Mutations in a small binder for a DUF2147 domain-containing protein

The target is a DUF2147 domain-containing protein from Fusobacteriaceae.
Target sequence: MKKYSIILFLVIVSQLFSKDPYVGYWEMPDGKVIIQIEKVNKEYVGYVRWLKDLTYPEGDPMEGIEQIDRKNPNSSLRKRKVMDLQVVGGLKLNKQGTSLVDGWIYDSWNGKKYYGSAKVIDDNTLSLKGSIDPWGVLGYSMKVKRVQLPK
Starting binder sequence: QPLFPFSSFQPLVFYLTNKLTEKGKKKLAKEFKKNGLLNPDGTLNVDEKNQPIILKIIDEVKKEDKEERKQ
The structures described here, and every verdict on whether a mutation strengthens, weakens or leaves binding alone, come from computation and not from measurement.

Problem: If aspartate in place of Glu22 were adopted in the starting binder, would it be worth keeping for binding purposes? Residue 22 sits in the binder's second helix. The predicted placement of the starting binder on the target is too uncertain to say what Glu22 touches.

Solution: Not especially; predicted binding barely changes, and the starting binder remains the running best. The placement stays uncertain, so no contact can be assigned to Asp22. Both side chains are acidic and differ only slightly in length, which may be why so little happens.

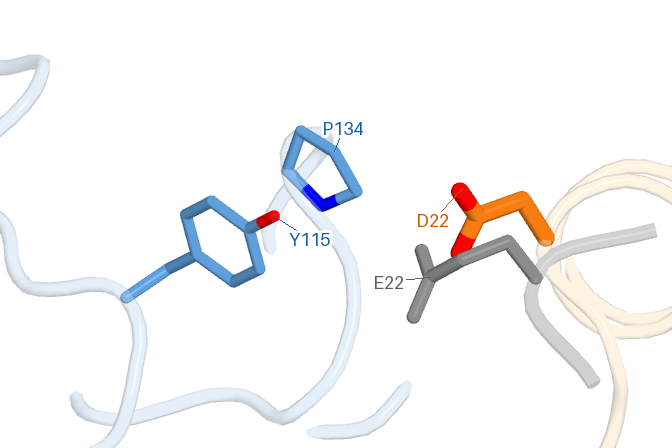
Glutamate 22 (gray) and its replacement aspartate (orange) in the binder, with target residues Tyr115 and Pro134 in blue. These views use one predicted model apiece and draw its polar contacts as dashes; the description keeps to bonds found in a majority of the models.

Problem: Does the variant with glutamate in place of Pro2 lose affinity for the target? Pro2 lies in the loop at the start of the binder, and its contacts are as unclear as those of Glu22.

Solution: No, affinity is predicted to be preserved, and the running best stays as it is. The mutation trades a rigid, nonpolar residue for a charged one, yet the placement is no clearer than before. Without a dependable interface, the contacts cannot explain the result.

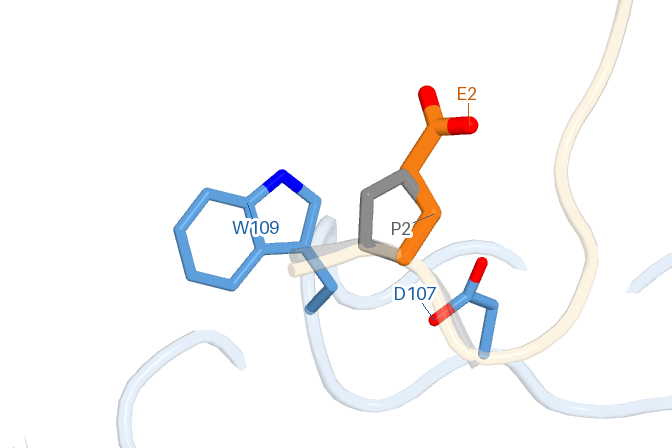
Glutamate in place of Pro2, with target residues Asp107 and Trp109.

Problem: Does a set of four mutations compromise binding relative to the running best? Isoleucine replaces Pro2, tyrosine replaces Phe4 and leucine replaces Pro5, all in the opening loop, while glycine replaces Ala29 in the second helix. What the four original residues touch is not reliably known.

Solution: No, the variant is predicted to match it, so nothing is carried forward. The new residues have no dependable contacts either. Three of the mutations keep a largely nonpolar or aromatic character in the loop, which may soften their effect, but opposing effects within the set could also cancel out.

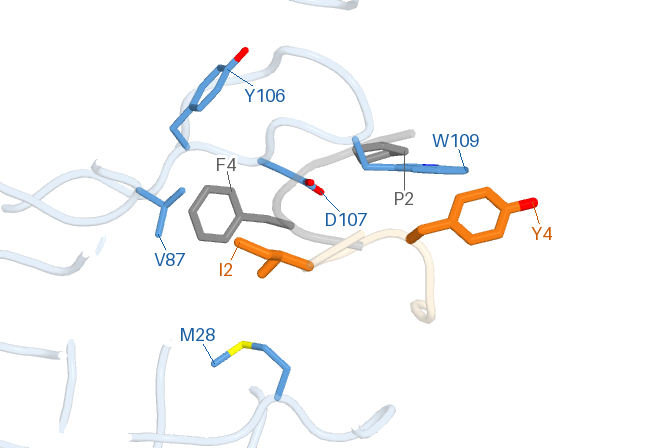
Tyrosine in place of Phe4 and isoleucine in place of Pro2, the old binder laid onto the new pose, with target residues Met28, Val87, Tyr106, Asp107 and Trp109.

Problem: Does the variant with proline in place of Glu22 bind the target less well than the running best? This is the second-helix position already tried with aspartate, and the contacts of Glu22 are still undetermined.

Solution: No, it is predicted to bind just as well, though no better, and the running best is unchanged. Proline removes the negative charge and often disturbs helices, so a neutral result hints that this position matters little. The uncertain placement keeps that a tentative reading.

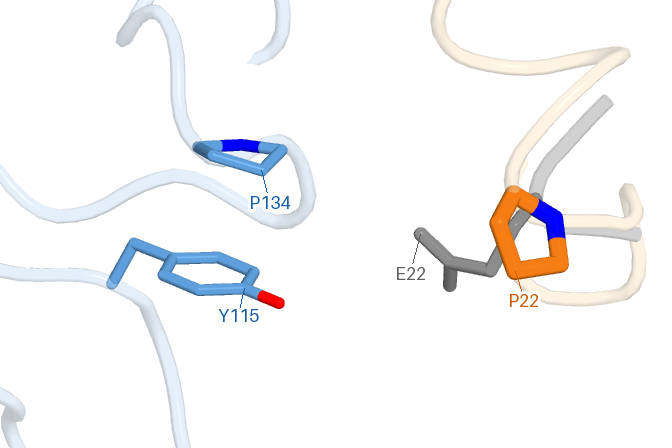
Proline in place of Glu22, with target residues Tyr115 and Pro134.

Problem: When you have a moment, I would like to know how another four-mutation variant compares with the running best in its affinity for the target. Phenylalanine replaces Leu3 and arginine replaces Phe4 in the opening loop; aspartate replaces Asn18 in the first helix; isoleucine replaces Lys26 in the second. None of the original residues has a dependable contact.

Solution: It is predicted to fall short of the running best, and is set aside. The new residues have no trustworthy contacts. Putting a positive charge where an aromatic ring was may be part of the trouble, but the four mutations cannot be separated.

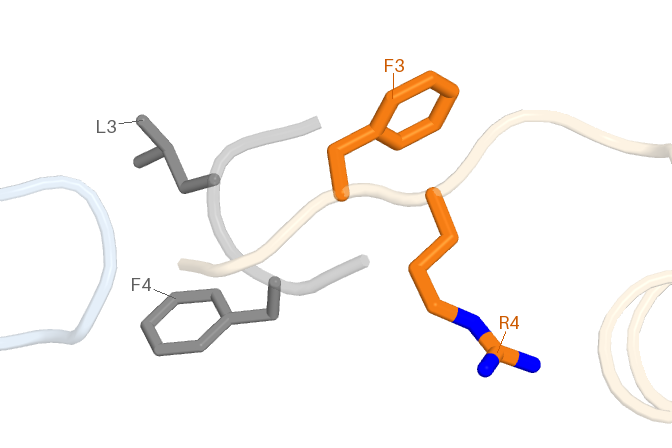
Phenylalanine in place of Leu3 and arginine in place of Phe4, the old binder laid onto the new pose, with no target residue close enough to be drawn.

Problem: I'm sorry to bother you, but could you say whether tryptophan in place of Phe14 is a favourable change for binding the target? Phe14 is in the first helix, and its partners on the target are not yet clear.

Solution: Neutral: the prediction is neither favourable nor harmful, and the running best keeps Phe14. Trp14 has no dependable contacts. One large aromatic side chain has replaced another, which may explain the small effect.

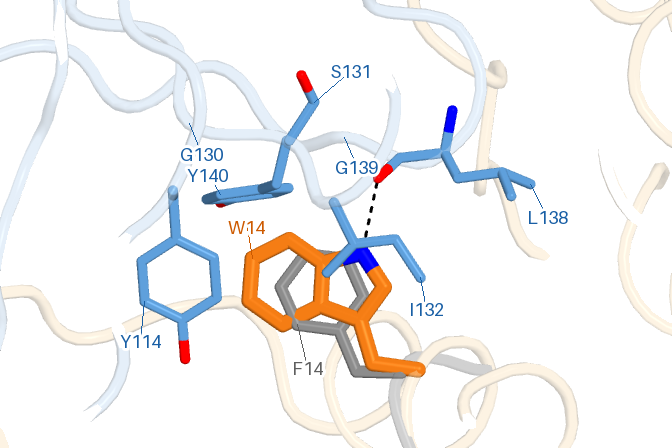
Tryptophan in place of Phe14, with target residues including Tyr114, Ile132, Leu138 and Tyr140.

Problem: If four further mutations were adopted together, would they be worth keeping for binding? Aspartate replaces Phe4 and arginine replaces Phe6 in the opening loop, valine replaces Gln10 in the first helix, and serine replaces Thr43 in a later loop. The original contacts remain unresolved.

Solution: No, binding is predicted to decline with them, and the running best stands. No reliable contacts appear. The loss of two aromatic rings to charged side chains is a plausible cause, though the other two mutations came along with them.

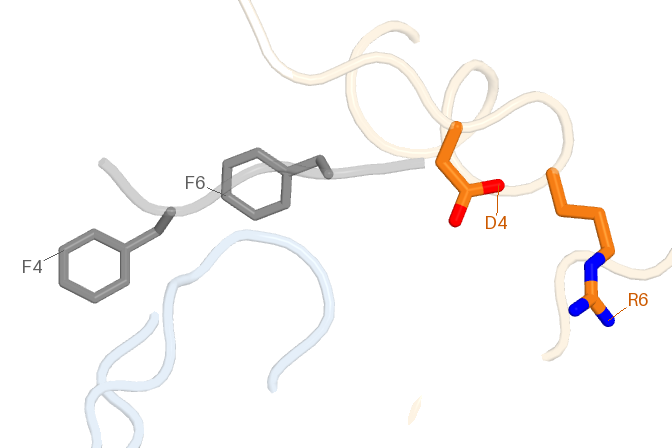
Aspartate in place of Phe4 and arginine in place of Phe6, the old binder laid onto the new pose, with no target residue close enough to be drawn.

Problem: Does the variant with valine in place of Ala29 lose affinity for the target? Ala29 is in the second helix, and its small side chain has no dependable contact so far.

Solution: No, it is predicted to gain affinity, and by a large margin. Val29 is carried forward in the new running best. The placement of the binder is now confident, and Val29 rests against the target's Trp135 and Val137. Valine offers more nonpolar surface than alanine, which probably suits these two neighbours.

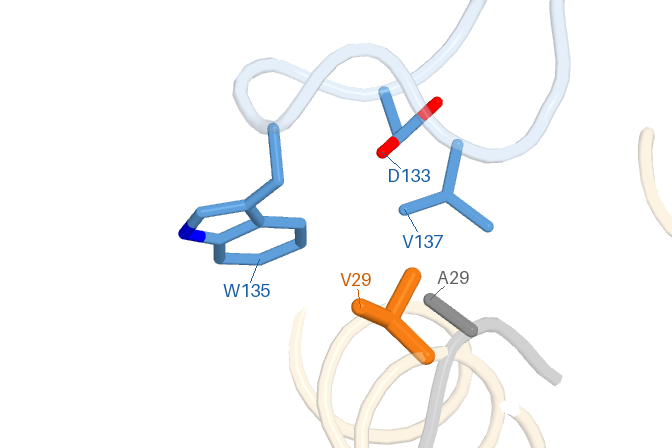
Valine in place of Ala29, with target residues Asp133, Trp135 and Val137.

Problem: Does the following set compromise binding relative to the running best? Tyrosine replaces Pro2, tyrosine replaces Phe9, methionine replaces Leu38 and tryptophan replaces Leu44. Pro2, in the opening loop, packs against the target's Trp109. Phe9, in the first helix, has no lasting contact. Leu38 and Leu44 lie in loops: the first packs against Val137, and the second shares a backbone-to-backbone hydrogen bond with it.

Solution: Yes, it is predicted to compromise binding severely, and the running best is kept. The confident placement disappears, taking all these contacts with it. Bulkier side chains may crowd the loops, but this set cannot show which mutation does the harm.

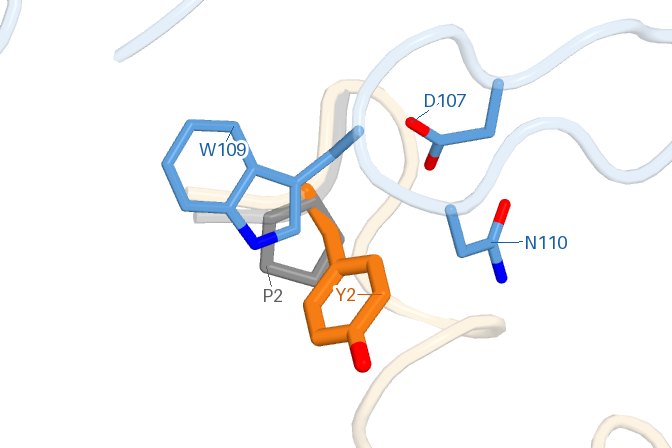
Tyrosine in place of Pro2, with target residues Asp107, Trp109 and Asn110.

Problem: Does the variant with tyrosine in place of Leu44 bind the target less well than the running best? It is the only mutation this time. Leu44's backbone is hydrogen-bonded to the backbone of the target's Val137.

Solution: Yes, far less well by prediction, so Leu44 stays. The dependable placement is lost again, and no contact can be given for Tyr44. The side chain does not make the hydrogen bond itself, so the likelier problem is that a larger, more polar residue fits poorly here.

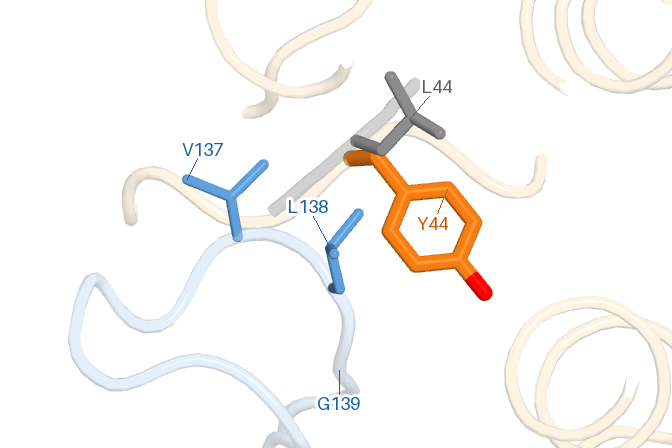
Tyrosine in place of Leu44, with target residues Val137, Leu138 and Gly139.

Problem: When you have a moment, I would like to know how aspartate in place of Glu22 compares with the running best, now that Val29 is present. Glu22 makes only marginal contact with the target's Pro134 and Trp135.

Solution: It is predicted to match the running best closely, which therefore stays unchanged. Asp22 keeps a faint contact with Trp135 and loses the one with Pro134. A slight change at the edge of the interface, with the charge retained, would be expected to matter little.

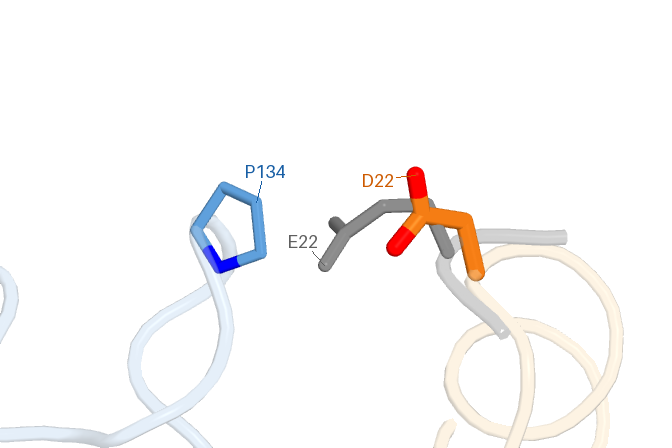
Aspartate in place of Glu22, with target residue Pro134.

Problem: I'm sorry to bother you again, but could you say whether this set is favourable for binding? Lysine replaces Gln1, methionine replaces Phe9, methionine replaces Val29 and histidine replaces Asp41. Gln1 hydrogen-bonds to and packs on the target's Lys32. Phe9 has no steady partner. Val29 packs on Trp135 and Val137. Asp41, in a loop, hydrogen-bonds to Lys129 through its backbone and also to Ser141.

Solution: No, it is predicted to be strongly unfavourable, and the running best is retained. No trustworthy placement survives. Lys1 would bring a positive charge towards the positive Lys32, one possible cause among four mutations.

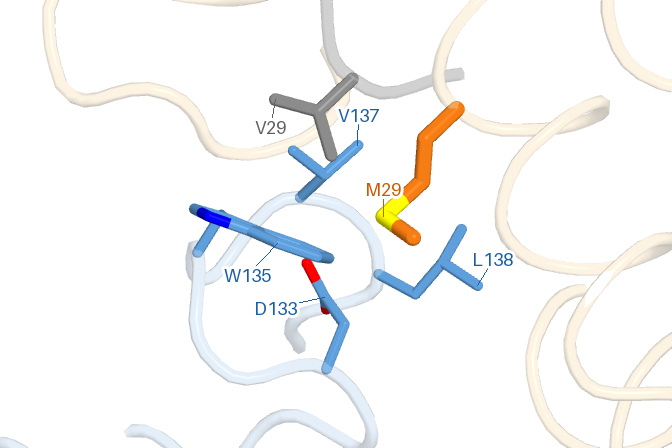
Methionine in place of Val29, with target residues Asp133, Trp135, Val137 and Leu138.

Problem: If lysine in place of Tyr15 were adopted, would it be worth keeping for binding purposes? Tyr15 is in the first helix and has no lasting contact with the target.

Solution: Yes, binding is predicted to improve greatly, and Lys15 joins the running best. Lys15 touches nothing on the target either. The changes lie elsewhere: Gln1 gains a hydrogen bond to Asp53, Phe4 reaches Val88 and Phe6 reaches Leu128, while Phe14 gives up Leu138. A charged residue may suit a position away from the target, but the contacts do not really explain so large a gain.

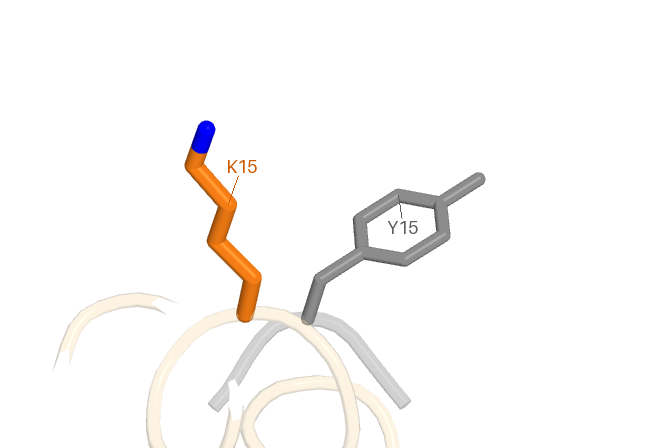
Lysine in place of Tyr15, with no target residue close enough to be drawn.

Problem: Does a variant with aspartate in place of Gln1, tyrosine in place of Phe6, leucine in place of Phe9 and glutamate in place of Asp41 lose affinity? Gln1 now hydrogen-bonds to Lys32 and Asp53. Phe6 is buried among Ile105, Tyr114, Leu128, Lys129, Gly130, Tyr140 and Met142. Phe9 packs on Pro29 and Tyr140. Asp41 keeps its hydrogen bonds to Lys129 and Ser141.

Solution: Yes, much affinity is predicted to be lost, and the running best stands. Asp1 forms a salt bridge with Lys32 but no longer engages Asp53. Tyr6 hydrogen-bonds to the backbone of Leu138 and Gly139, yet packs only on Gly139 and Tyr140. Leu9 has no steady contact, and Glu41 packs on Ser141 in place of the hydrogen bond. The smaller nonpolar contact area around residues 6 and 9 may outweigh the new polar contacts, although the mutations are not separated.

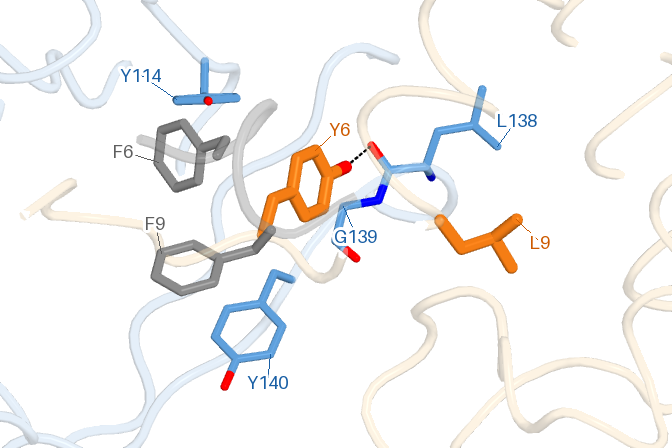
Tyrosine in place of Phe6 and leucine in place of Phe9, the old binder laid onto the new pose, with target residues Tyr114, Leu138, Gly139 and Tyr140.

Problem: Does replacing Phe4 with leucine, Phe14 with leucine, Val29 with phenylalanine and Leu44 with lysine compromise binding relative to the running best? Phe4 is surrounded by target residues, among them Met28, Ile35, Val87, Ile105 and Met142, and its backbone hydrogen-bonds to Asp107. Phe14 packs on Tyr114, Ile132 and Gly139. Val29 packs on Asp133, Trp135 and Val137. Leu44 still pairs with Val137 through the backbone.

Solution: Yes, it is predicted to compromise binding badly, so all four original residues stay. The reliable placement is gone and no new contacts can be named. Leucine cannot supply the aromatic ring that fills the pocket around Phe4, which may contribute, but the blame cannot be divided.

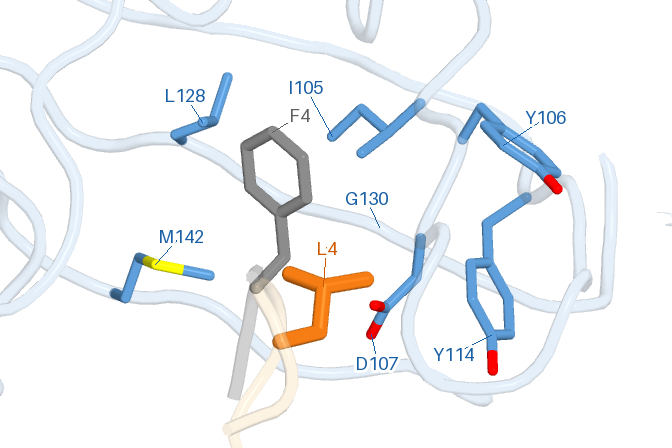
Leucine in place of Phe4, with target residues including Ile105, Asp107, Tyr114, Leu128 and Met142.

Problem: Does the variant with arginine in place of Lys33 bind the target less well than the running best? Lys33 is in the second helix and has no steady contact with the target.

Solution: Yes, far less well by prediction, and Lys33 is kept. Arg33 only grazes Val137. Meanwhile Phe6 loses Leu128, Phe9 loses Tyr140 and Phe14 loses Gly139. The charge is the same, so arginine's greater size may be what disturbs the fit, though these contacts hardly account for so large a drop.

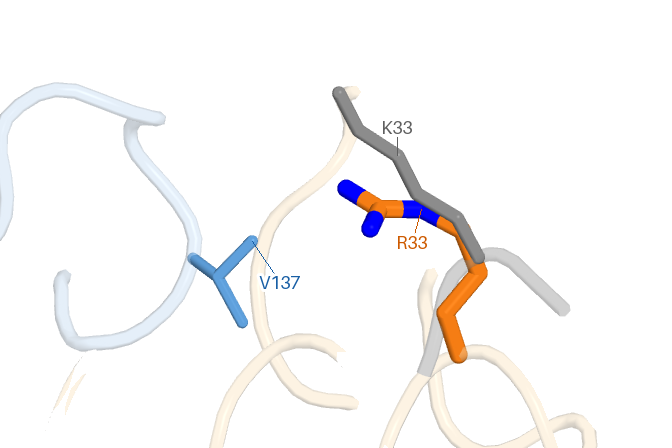
Arginine in place of Lys33, with target residue Val137.

Problem: When you have a moment, how does a variant with phenylalanine in place of Leu3, leucine in place of Pro11, histidine in place of Phe14 and leucine in place of Lys25 compare with the running best? Leu3 packs on Val33, Val82 and Asp107, and its backbone hydrogen-bonds to Asp107. Pro11 has no steady contact. Phe14 packs on Tyr114, Ile132 and Gly139. Lys25, in the second helix, hydrogen-bonds to the backbone of Ile132 and packs on Ile132 and Leu138.

Solution: It is predicted to outperform the running best, by a clear margin, and all four mutations are carried forward. Phe3 packs on Val33, Ile35, Val87 and Asp107 and keeps the backbone hydrogen bond. Leu11 still touches nothing, His14 keeps only Ile132, and Leu25 moves to Asp133 and Trp135. Phe4 gains Tyr114, Lys129 and Gly130, while Gln1 loses Lys32 and Asp53. Added nonpolar surface at residues 3 and 25 may help, but no single mutation can be credited.

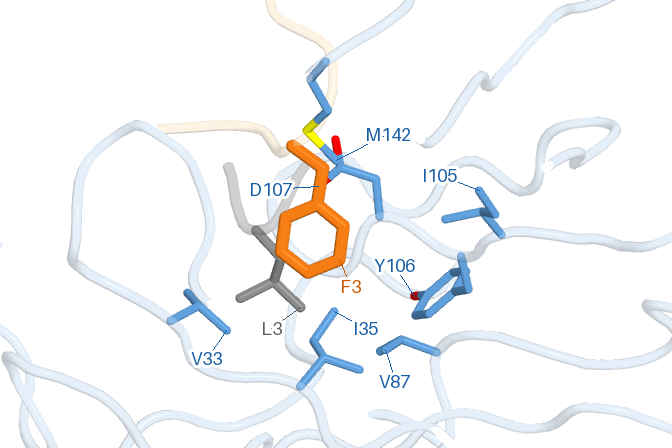
Phenylalanine in place of Leu3, with target residues including Val33, Ile35, Val87, Asp107 and Met142.

This last variant is the best overall, predicted to be far better than the starting binder and to have a confident interface. It carries Phe3, Leu11, His14, Lys15, Leu25 and Val29.
Final binder sequence: QPFFPFSSFQLLVHKLTNKLTEKGLKKLVKEFKKNGLLNPDGTLNVDEKNQPIILKIIDEVKKEDKEERKQ

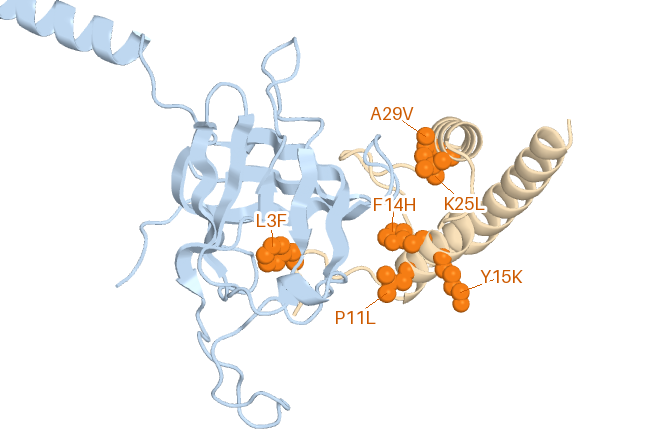
The whole final complex, with the target in pale blue, the binder in pale orange and the side chains that differ from the start as orange spheres.

What, then, does this target want from a binder? The predictions favor an opening loop rich in aromatic side chains. Phe3, Phe4 and Phe6 sit against a largely nonpolar surface that includes Val33, Ile35, Ile105, Tyr114, Tyr140 and Met142. Charged residues at 4 or 6 appear only in losing sets, as does leucine at 4; tyrosine at 4 is neutral in a set tested before the placement was clear. Phe3 itself occurs in one losing set and one winning set, so its own value is unproven.

In the second helix, valine at 29 has the clearest support, since it was tested alone against alanine; methionine and phenylalanine there appear only in losing sets. Leu25 is promising beside Trp135 but untested alone. Leu44 is best left in place: tyrosine alone is predicted to be very harmful, and tryptophan and lysine fare badly in sets. Asp41, with its hydrogen bonds to Lys129 and Ser141, also looks worth keeping, though its replacements were never isolated.

Position 14 tolerates tryptophan in the uncertain early placement and histidine in the winning set, so its needs are less strict. Position 22 tolerates every residue tried. Finally, a residue without steady contact is not necessarily a free choice: lysine is strongly favored at 15, and arginine strongly disfavored at 33, for reasons the contacts do not settle.